# Mutations in an antibody Fv against a bacterial cupin domain protein

The target was a bacterial cupin domain protein: MRGFIQDIEELTVKNENFRQVLYTAKNCQLVLMALKPKEEIGAEVHTLDQFFRVEEGTGEAVLDGVRTPIRAGFAVVVPAGANHNIINTGKDPMKLYTLYSPPNHRDGVVHHTRAEAEADNEHFDGKTSELQLTNKDNGLQKS

The starting Fv, numbered sequentially along VH and VL, was: VH: QVQLVQSGAEVKKPGASVKVSCKAFGYTFEGYDYHWVRQAPGQGLEWVGWISFYNGRTNYAQKFQGRVTMTRDTSISTAYMELSRLRSDDTAVYYCARTPPSKLKLDIWGQGTMVTVSS VL: DIQMTQSPSSVSASVGDRVTIACRASESIYNLLNWYQQRPGKAPQLLIYATNKLQSGVPSRFSGSGSGTDFTLTINSLQPEDFATYYCQQASNLRLTFGGGTKLEIK

Here is the predicted structure of the unmutated complex.
Amino acid sequence: MRGFIQDIEELTVKNENFRQVLYTAKNCQLVLMALKPKEEIGAEVHTLDQFFRVEEGTGEAVLDGVRTPIRAGFAVVVPAGANHNIINTGKDPMKLYTLYSPPNHRDGVVHHTRAEAEADNEHFDGKTSELQLTNKDNGLQKS
Amino acid sequence: QVQLVQSGAEVKKPGASVKVSCKAFGYTFEGYDYHWVRQAPGQGLEWVGWISFYNGRTNYAQKFQGRVTMTRDTSISTAYMELSRLRSDDTAVYYCARTPPSKLKLDIWGQGTMVTVSS
Amino acid sequence: DIQMTQSPSSVSASVGDRVTIACRASESIYNLLNWYQQRPGKAPQLLIYATNKLQSGVPSRFSGSGSGTDFTLTINSLQPEDFATYYCQQASNLRLTFGGGTKLEIK
Repeated sequence: MRGFIQDIEELTVKNENFRQVLYTAKNCQLVLMALKPKEEIGAEVHTLDQFFRVEEGTGEAVLDGVRTPIRAGFAVVVPAGANHNIINTGKDPMKLYTLYSPPNHRDGVVHHTRAEAEADNEHFDGKTSELQLTNKDNGLQKS
Repeated sequence: QVQLVQSGAEVKKPGASVKVSCKAFGYTFEGYDYHWVRQAPGQGLEWVGWISFYNGRTNYAQKFQGRVTMTRDTSISTAYMELSRLRSDDTAVYYCARTPPSKLKLDIWGQGTMVTVSS
Repeated sequence: DIQMTQSPSSVSASVGDRVTIACRASESIYNLLNWYQQRPGKAPQLLIYATNKLQSGVPSRFSGSGSGTDFTLTINSLQPEDFATYYCQQASNLRLTFGGGTKLEIK
């Protein structure tokens, strides 16, 4: 069976990595994120749409300079071109998952910390999770 | 090697249109957006607009609204910019450049296409 | 649109010198600033993104700093190949804008 079917709430709450790519399809990419207290994703503009769902914690979403408090259960939809940030303003970790449409990161990326993420110049290279599984099964693909 | 190759120089009269091509080599065309930036002789860089490779959405600088059209042909990994109702002050080198979807950094540039508009 | 102002418009320097180029944005762009080098007759090339991140292949003598509205490109120990025009570009808004450029000339 192709695709991804998992308990996303459980995976999100258990995640300790700043960023972890879970699944990359042609038109969307599922990613887990965790922010330590006072940590933020950082102000960013991208030319893709992005959905966030907060599973644990409290903080603020910033969209084009407008700050809105968020907590567990909140969704944030960032349309392409919006200047945005997600900030953990609480005393506990903020756990969230996000969907990019289209994909933004290289499939399989794990960034343990924000510093690691900022130092990595990776980006989506066109390779989906299903394509990479096929390449490993073939054994003939140049890596 | 990763590169963008643009079509050759064009000489046009005022009122005409020009269409510049930008073909990608050495990488997967998907996952990137394509921007167009121009530079008049002796002048700085001026952003014209961009097109999303995957769905064809565009955004243009205000001064070019109504005169520029950006398109792409995914089957040949090529982006296009067409500028209509040319004026002498449209004389410039036109560059295409790619960016990953985030950080809006123009990390690979084409060689440029000189467009000369003369009466 | 966000206006970007570079200074100086030109500078003369010698091989081995340190040069600093300033860029100011009309409103806060956080750390979302890129720098480009353009040698005569060539396309621009990305040097620095996100204020201080070096693009792959860029020598460590190039560095960037700043935040908010004020940014600086610094070139330590100038080399002959560094004589070019430098541009800043804001990445805080989809409608990209560039600074006016700073021409670095050999003294």

Every structure and outcome here came from computer prediction, and none was measured in an experiment.

1. VH p.Tyr54Gly + VL p.Ser92Asp was predicted to bind far worse than the starting design, our template. VH Tyr54 had rested against target Pro102, and VL Ser92 had hydrogen-bonded to target Asn83 through both backbone and side chain. The variant could not be placed reliably, and either the missing ring or the added charge could have been responsible.

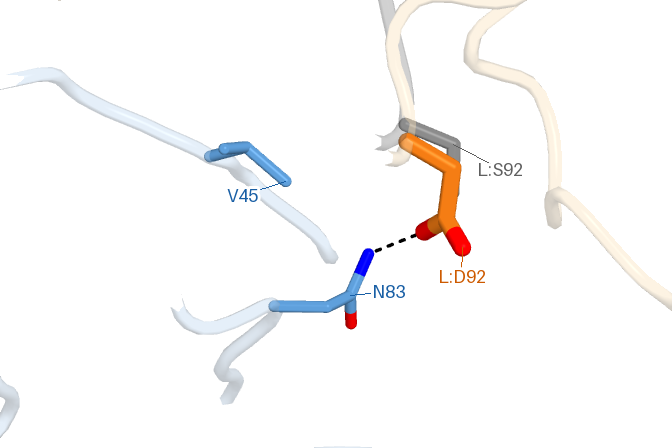
VL p.Ser92Asp is shown with the old side chain gray, the new one orange, and target Val45 and Asn83 blue. Here and below, any dashes link polar atoms that lie close in one sampled model; a bond that most other predictions lack is treated as absent in the text.

2. VH p.Asp33Asn + VL p.Ser92Lys was expected to hurt severely. VH Asp33 had packed against target Thr47 and hydrogen-bonded to it. Asparagine kept the shape without the charge, while lysine brought a long, charged chain to the position beside target Asn83. No dependable complex emerged, and the two effects could not be separated.

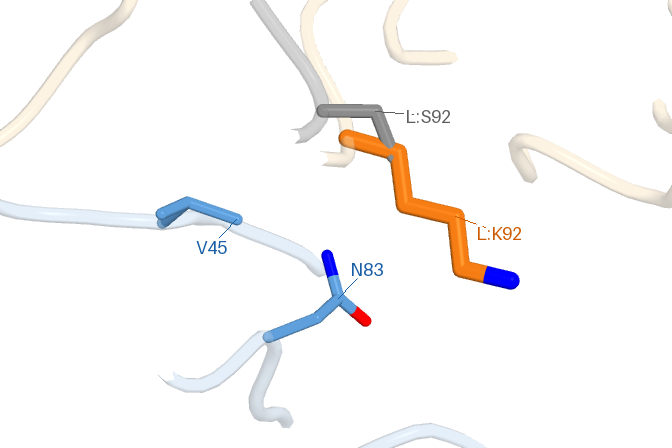
VL p.Ser92Lys appears with target Val45 and Asn83.

3. With VH p.Tyr32Lys, the Fv was predicted to bind worse. The tyrosine had both packed against target His123 and hydrogen-bonded to it. A flexible lysine probably could not replace that hydroxyl-bearing ring, although the variant's position on the target was uncertain.

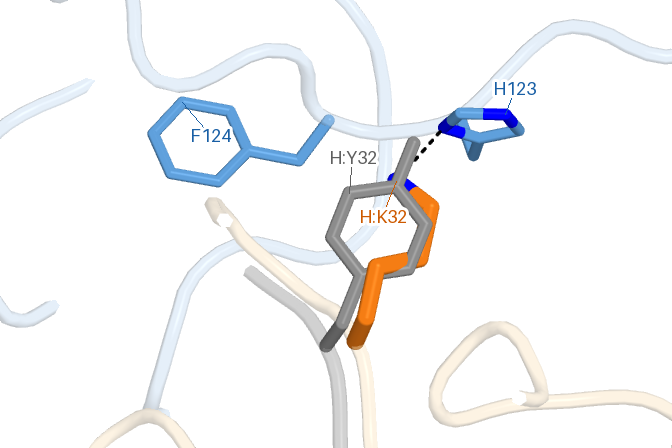
VH p.Tyr32Lys is drawn beside target His123 and Phe124.

4. VH p.Tyr54Ile + VL p.Ala91Phe was expected to hurt greatly. Isoleucine replaced the ring lying against target Pro102, and phenylalanine enlarged a residue that had only grazed target Val45. Lost packing and crowding were both plausible, but there was no trustworthy arrangement to inspect.

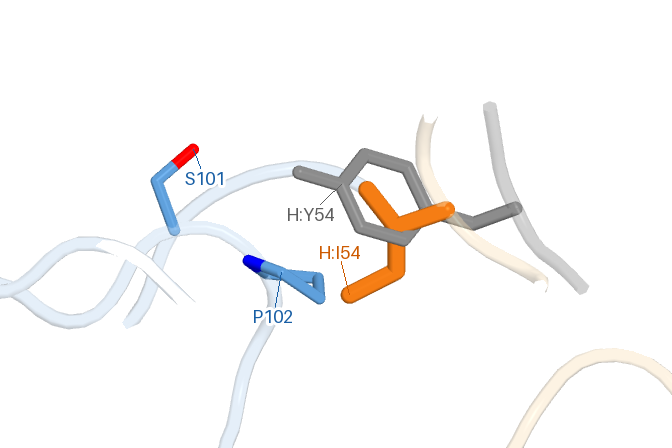
VH p.Tyr54Ile is laid onto the earlier design's pose, with target Ser101 and Pro102.

5. VH p.Gly31Val was predicted to bind better and became the template. Glycine had made no stable target contact, whereas valine packed against target Phe124. VH Phe53 also gained contact with target Pro102. The likely benefit was a compact hydrophobic side chain covering an available aromatic surface.

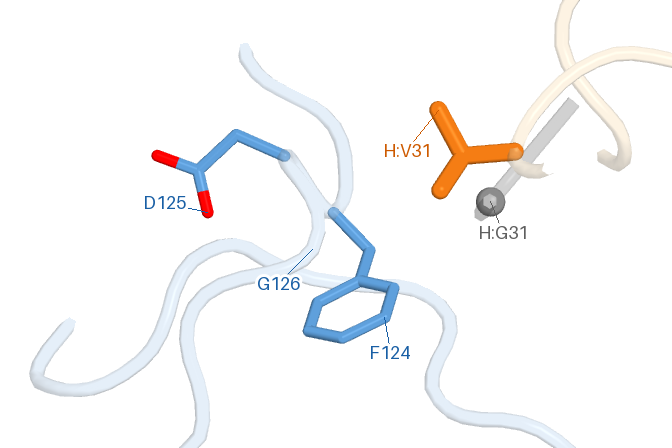
VH p.Gly31Val is shown with target Phe124, Asp125 and Gly126.

6. For VH p.Tyr54Phe + VL p.Leu32Gly, the prediction was far worse binding. Phenylalanine retained the ring that had met target Pro102, but glycine removed the side chain that had covered target Ala43 and Glu44. The latter was the larger chemical change, though neither was isolated and the variant found no convincing placement.

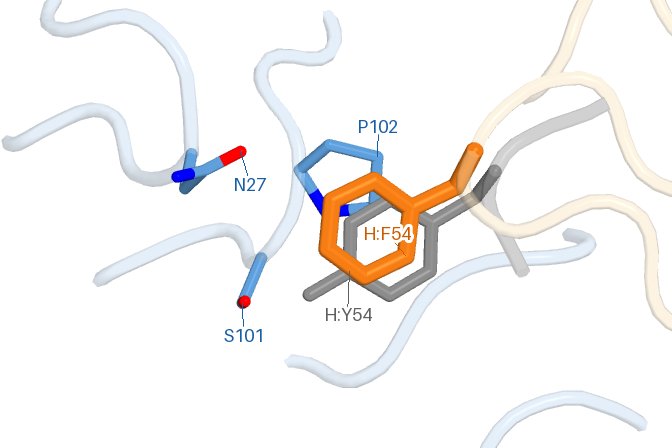
VH p.Tyr54Phe appears with target Asn27, Ser101 and Pro102.

7. VH p.Tyr54Phe + VH p.Lys103Tyr was expected to hurt. VH Phe54 still met target Pro102 and also touched Asn27. VH Lys103 had brushed target Val45, and its replacement only skimmed Val45 and Glu118. Elsewhere, VH Pro101 lost a backbone hydrogen bond to target Thr47, suggesting that one or both mutations had disturbed the seating of CDR-H3.

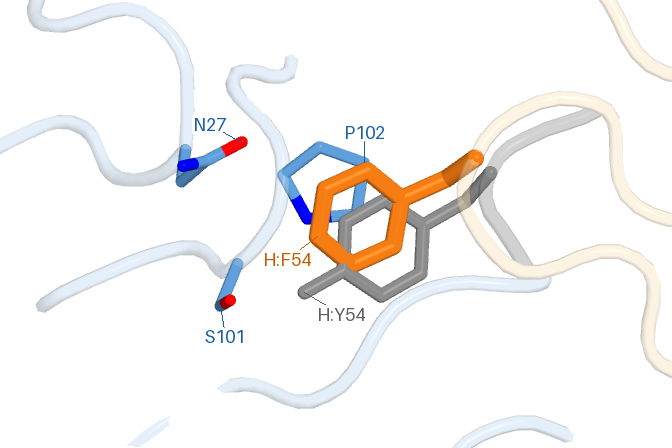
VH p.Tyr54Phe is drawn near target Asn27, Ser101 and Pro102.

8. The variant VH p.Asp33Tyr + VH p.Pro101Gly was predicted to bind much worse. Both original residues had hydrogen-bonded to target Thr47, the proline through its backbone. A bulky tyrosine may have fitted poorly, and glycine may have loosened the loop, but the modelled complex was too uncertain to tell.

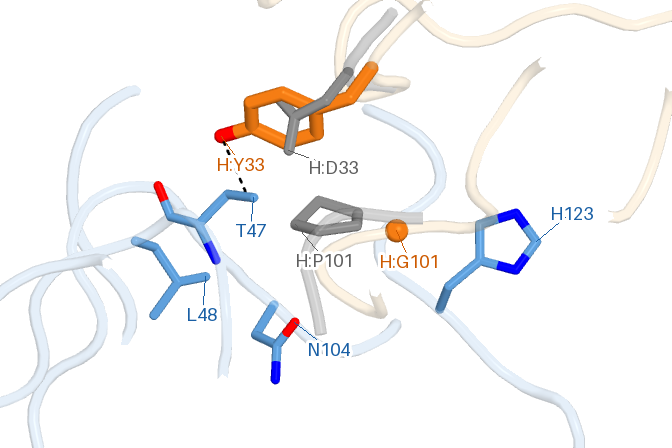
VH p.Asp33Tyr + VH p.Pro101Gly is shown with target Thr47, Leu48, Asn104 and His123.

9. VL p.Leu32Ile was expected to hurt. Like leucine, isoleucine lay against target Ala43 and Glu44. However, VL Ser92 lost a hydrogen bond to target Asn83, while VH Ser102 gained one to target Asn104. Branching closer to the backbone may have shifted the neighbouring residues unfavorably.

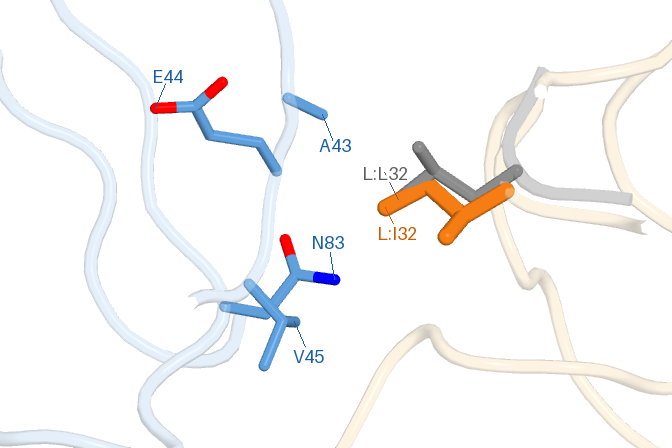
VL p.Leu32Ile appears among target Ala43, Glu44, Val45 and Asn83.

10. VH p.Lys103Glu was expected to help, and it joined the template. Lysine had only grazed target Val45, and glutamate made similarly faint contact with Val45 and Asn121. VL Leu94 gained packing against target Val45. Reversing the charge may have helped the loops settle, since the direct contacts explained little.

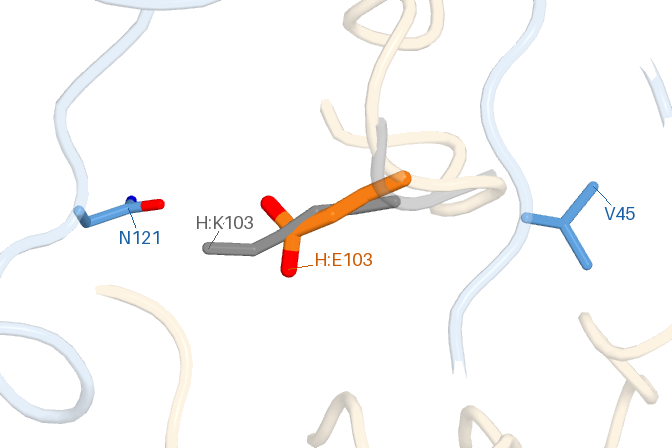
VH p.Lys103Glu is drawn with target Val45 and Asn121.

11. VL p.Asn31Arg + VL p.Asn52Asp left predicted binding about the same, so the template stood. Arginine lost the asparagine's marginal contact with target Ala43, and VL position 52 engaged the target in neither form. VL Leu94 picked up contact with target Thr47, without evident benefit.

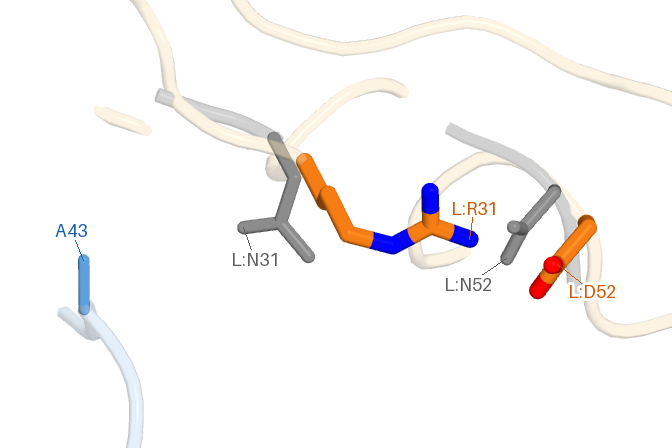
VL p.Asn31Arg + VL p.Asn52Asp is shown with target Ala43.

12. With VL p.Lys53Tyr, binding was predicted to be worse. In the template, this lysine formed a salt bridge with target Glu118. Tyrosine offered a hydrogen bond and packing instead, which suggested that the acidic residue was better served by a positive partner than by a neutral ring.

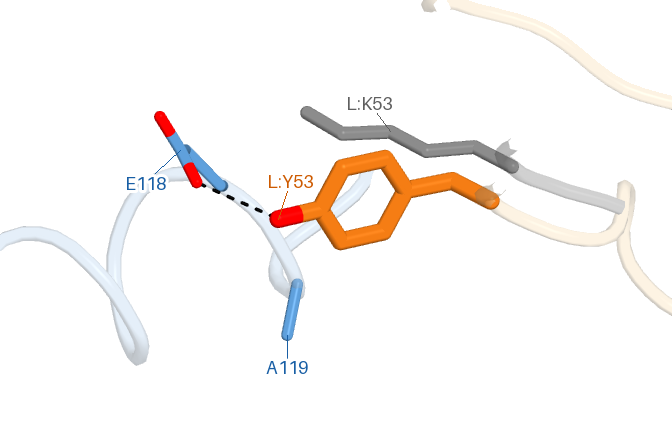
VL p.Lys53Tyr appears beside target Glu118 and Ala119.

13. VH p.Phe53Gly + VL p.Asn52Asp was predicted to bind better, and both mutations entered the template. Glycine gave up the phenylalanine's packing against target Pro102, while VL position 52 still made no lasting contact, so the contacts did not explain the gain. Glycine may have relaxed CDR-H2, but neither mutation was tested alone.

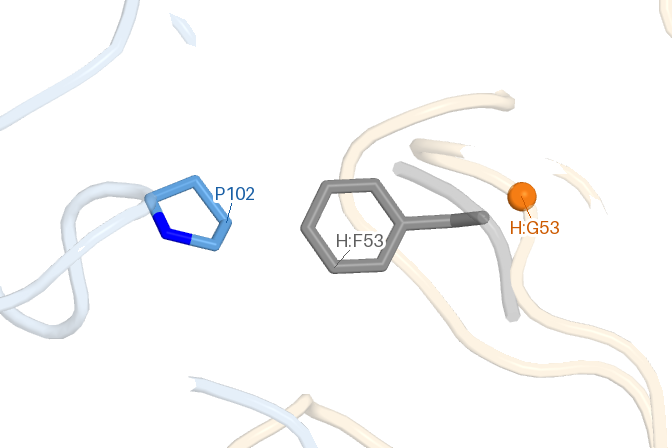
VH p.Phe53Gly is drawn with target Pro102.

14. VH p.Tyr34Phe + VL p.Thr51Ala was expected to make little difference and was not kept. Neither position held the target before or after. VH Pro101 gained packing against target Leu48, while VL Leu94 lost it against target Val45 and Gly81, perhaps an even trade.

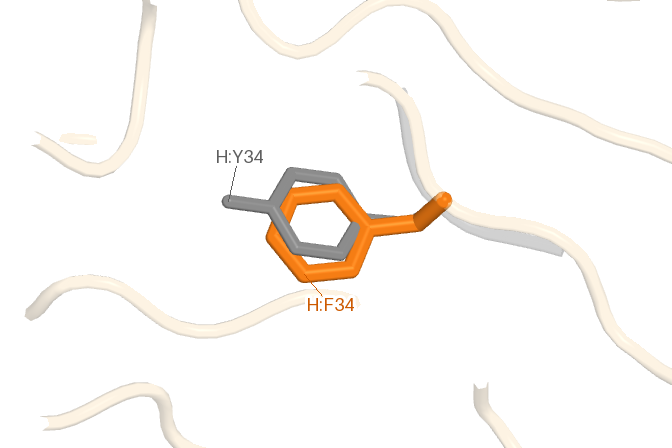
VH p.Tyr34Phe is shown with no target residue close enough to draw.

15. On its own, VL p.Thr51Ala was predicted to bind about as well as the template, which stayed in place. Neither side chain made steady contact. VH Pro101, VH Ser102 and VL Leu94 gained packing against target Leu48, His46 and Thr47, respectively, a reminder that extra contacts need not improve a prediction.

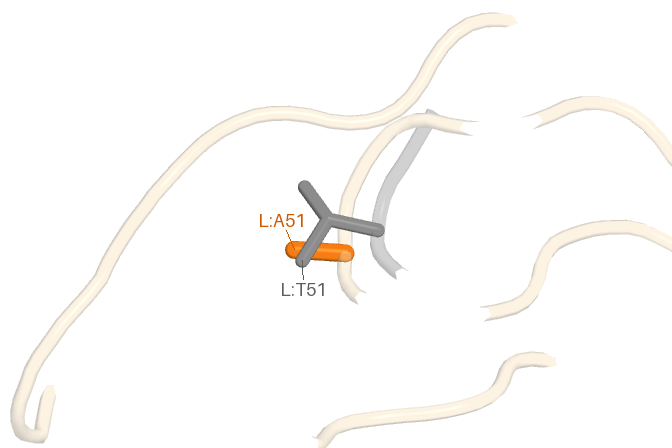
VL p.Thr51Ala appears with no target residue within drawing range.

16. VL p.Leu32Phe was expected to hurt badly. Leucine had packed against target Ala43, and the ring extended this to Glu44 and Val45. Yet VL Ser92 lost its hydrogen bonds to target Asn83, and VL Leu94 lost contact with target Val45. The larger residue apparently made room for itself at the expense of CDR-L3.

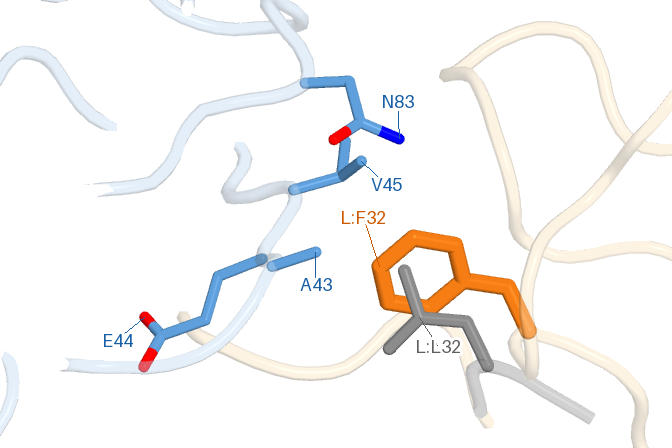
VL p.Leu32Phe is drawn among target Ala43, Glu44, Val45 and Asn83.

17. VL p.Ser92Tyr was predicted to bind worse. Tyrosine kept the backbone hydrogen bond to target Asn83 but exchanged serine's side-chain bond for packing. Its hydroxyl probably lay too far from the backbone to do the same job.

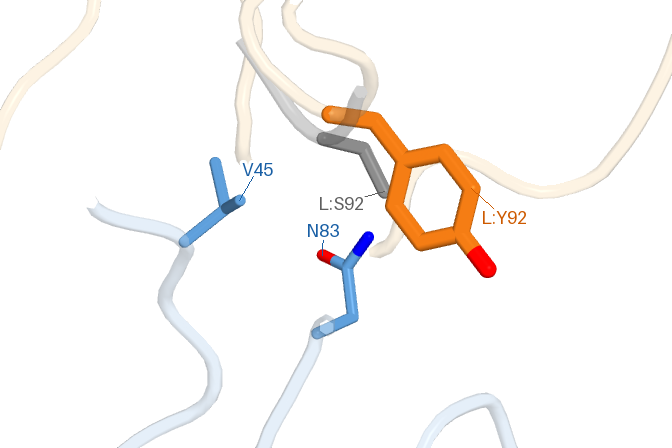
VL p.Ser92Tyr is shown with target Val45 and Asn83.

The best design was variant 13, which carried VH p.Gly31Val + VH p.Phe53Gly + VH p.Lys103Glu + VL p.Asn52Asp. It was predicted to bind far better than the start, with a confidently modelled interface.

Its sequence was: VH: QVQLVQSGAEVKKPGASVKVSCKAFGYTFEVYDYHWVRQAPGQGLEWVGWISGYNGRTNYAQKFQGRVTMTRDTSISTAYMELSRLRSDDTAVYYCARTPPSELKLDIWGQGTMVTVSS VL: DIQMTQSPSSVSASVGDRVTIACRASESIYNLLNWYQQRPGKAPQLLIYATDKLQSGVPSRFSGSGSGTDFTLTINSLQPEDFATYYCQQASNLRLTFGGGTKLEIK

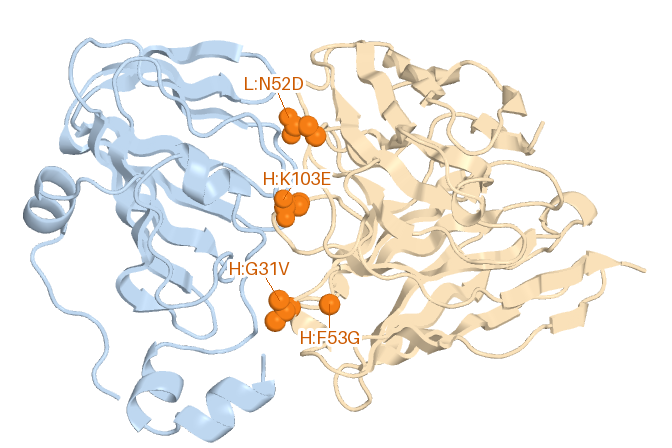
The whole final complex shows the target in pale blue, the binder in pale orange, and side chains that differ from the start as orange spheres.

So what did this target want from a binder? On VH, the predictions favored a compact hydrophobe such as Val31 against target Phe124, and a hydrogen-bonding ring, Tyr32, against target His123. VH Asp33, Trp50 and the Pro101 backbone held target Thr47, while VH Tyr54 met target Pro102 and Asn27. The exact needs of those positions remained open, because they were mutated only in pairs or not at all. Glutamate was preferred to lysine at VH position 103, despite little direct contact.

On VL, the predictions favored leucine at position 32 against target Ala43, a positive Lys53 near target Glu118, and a small, polar Ser92 bonded to target Asn83. They argued against reshaping VL Leu32, enlarging VL Ser92, or disturbing the residues around target Thr47. In particular, new packing was a poor exchange when it cost an existing hydrogen bond or salt bridge.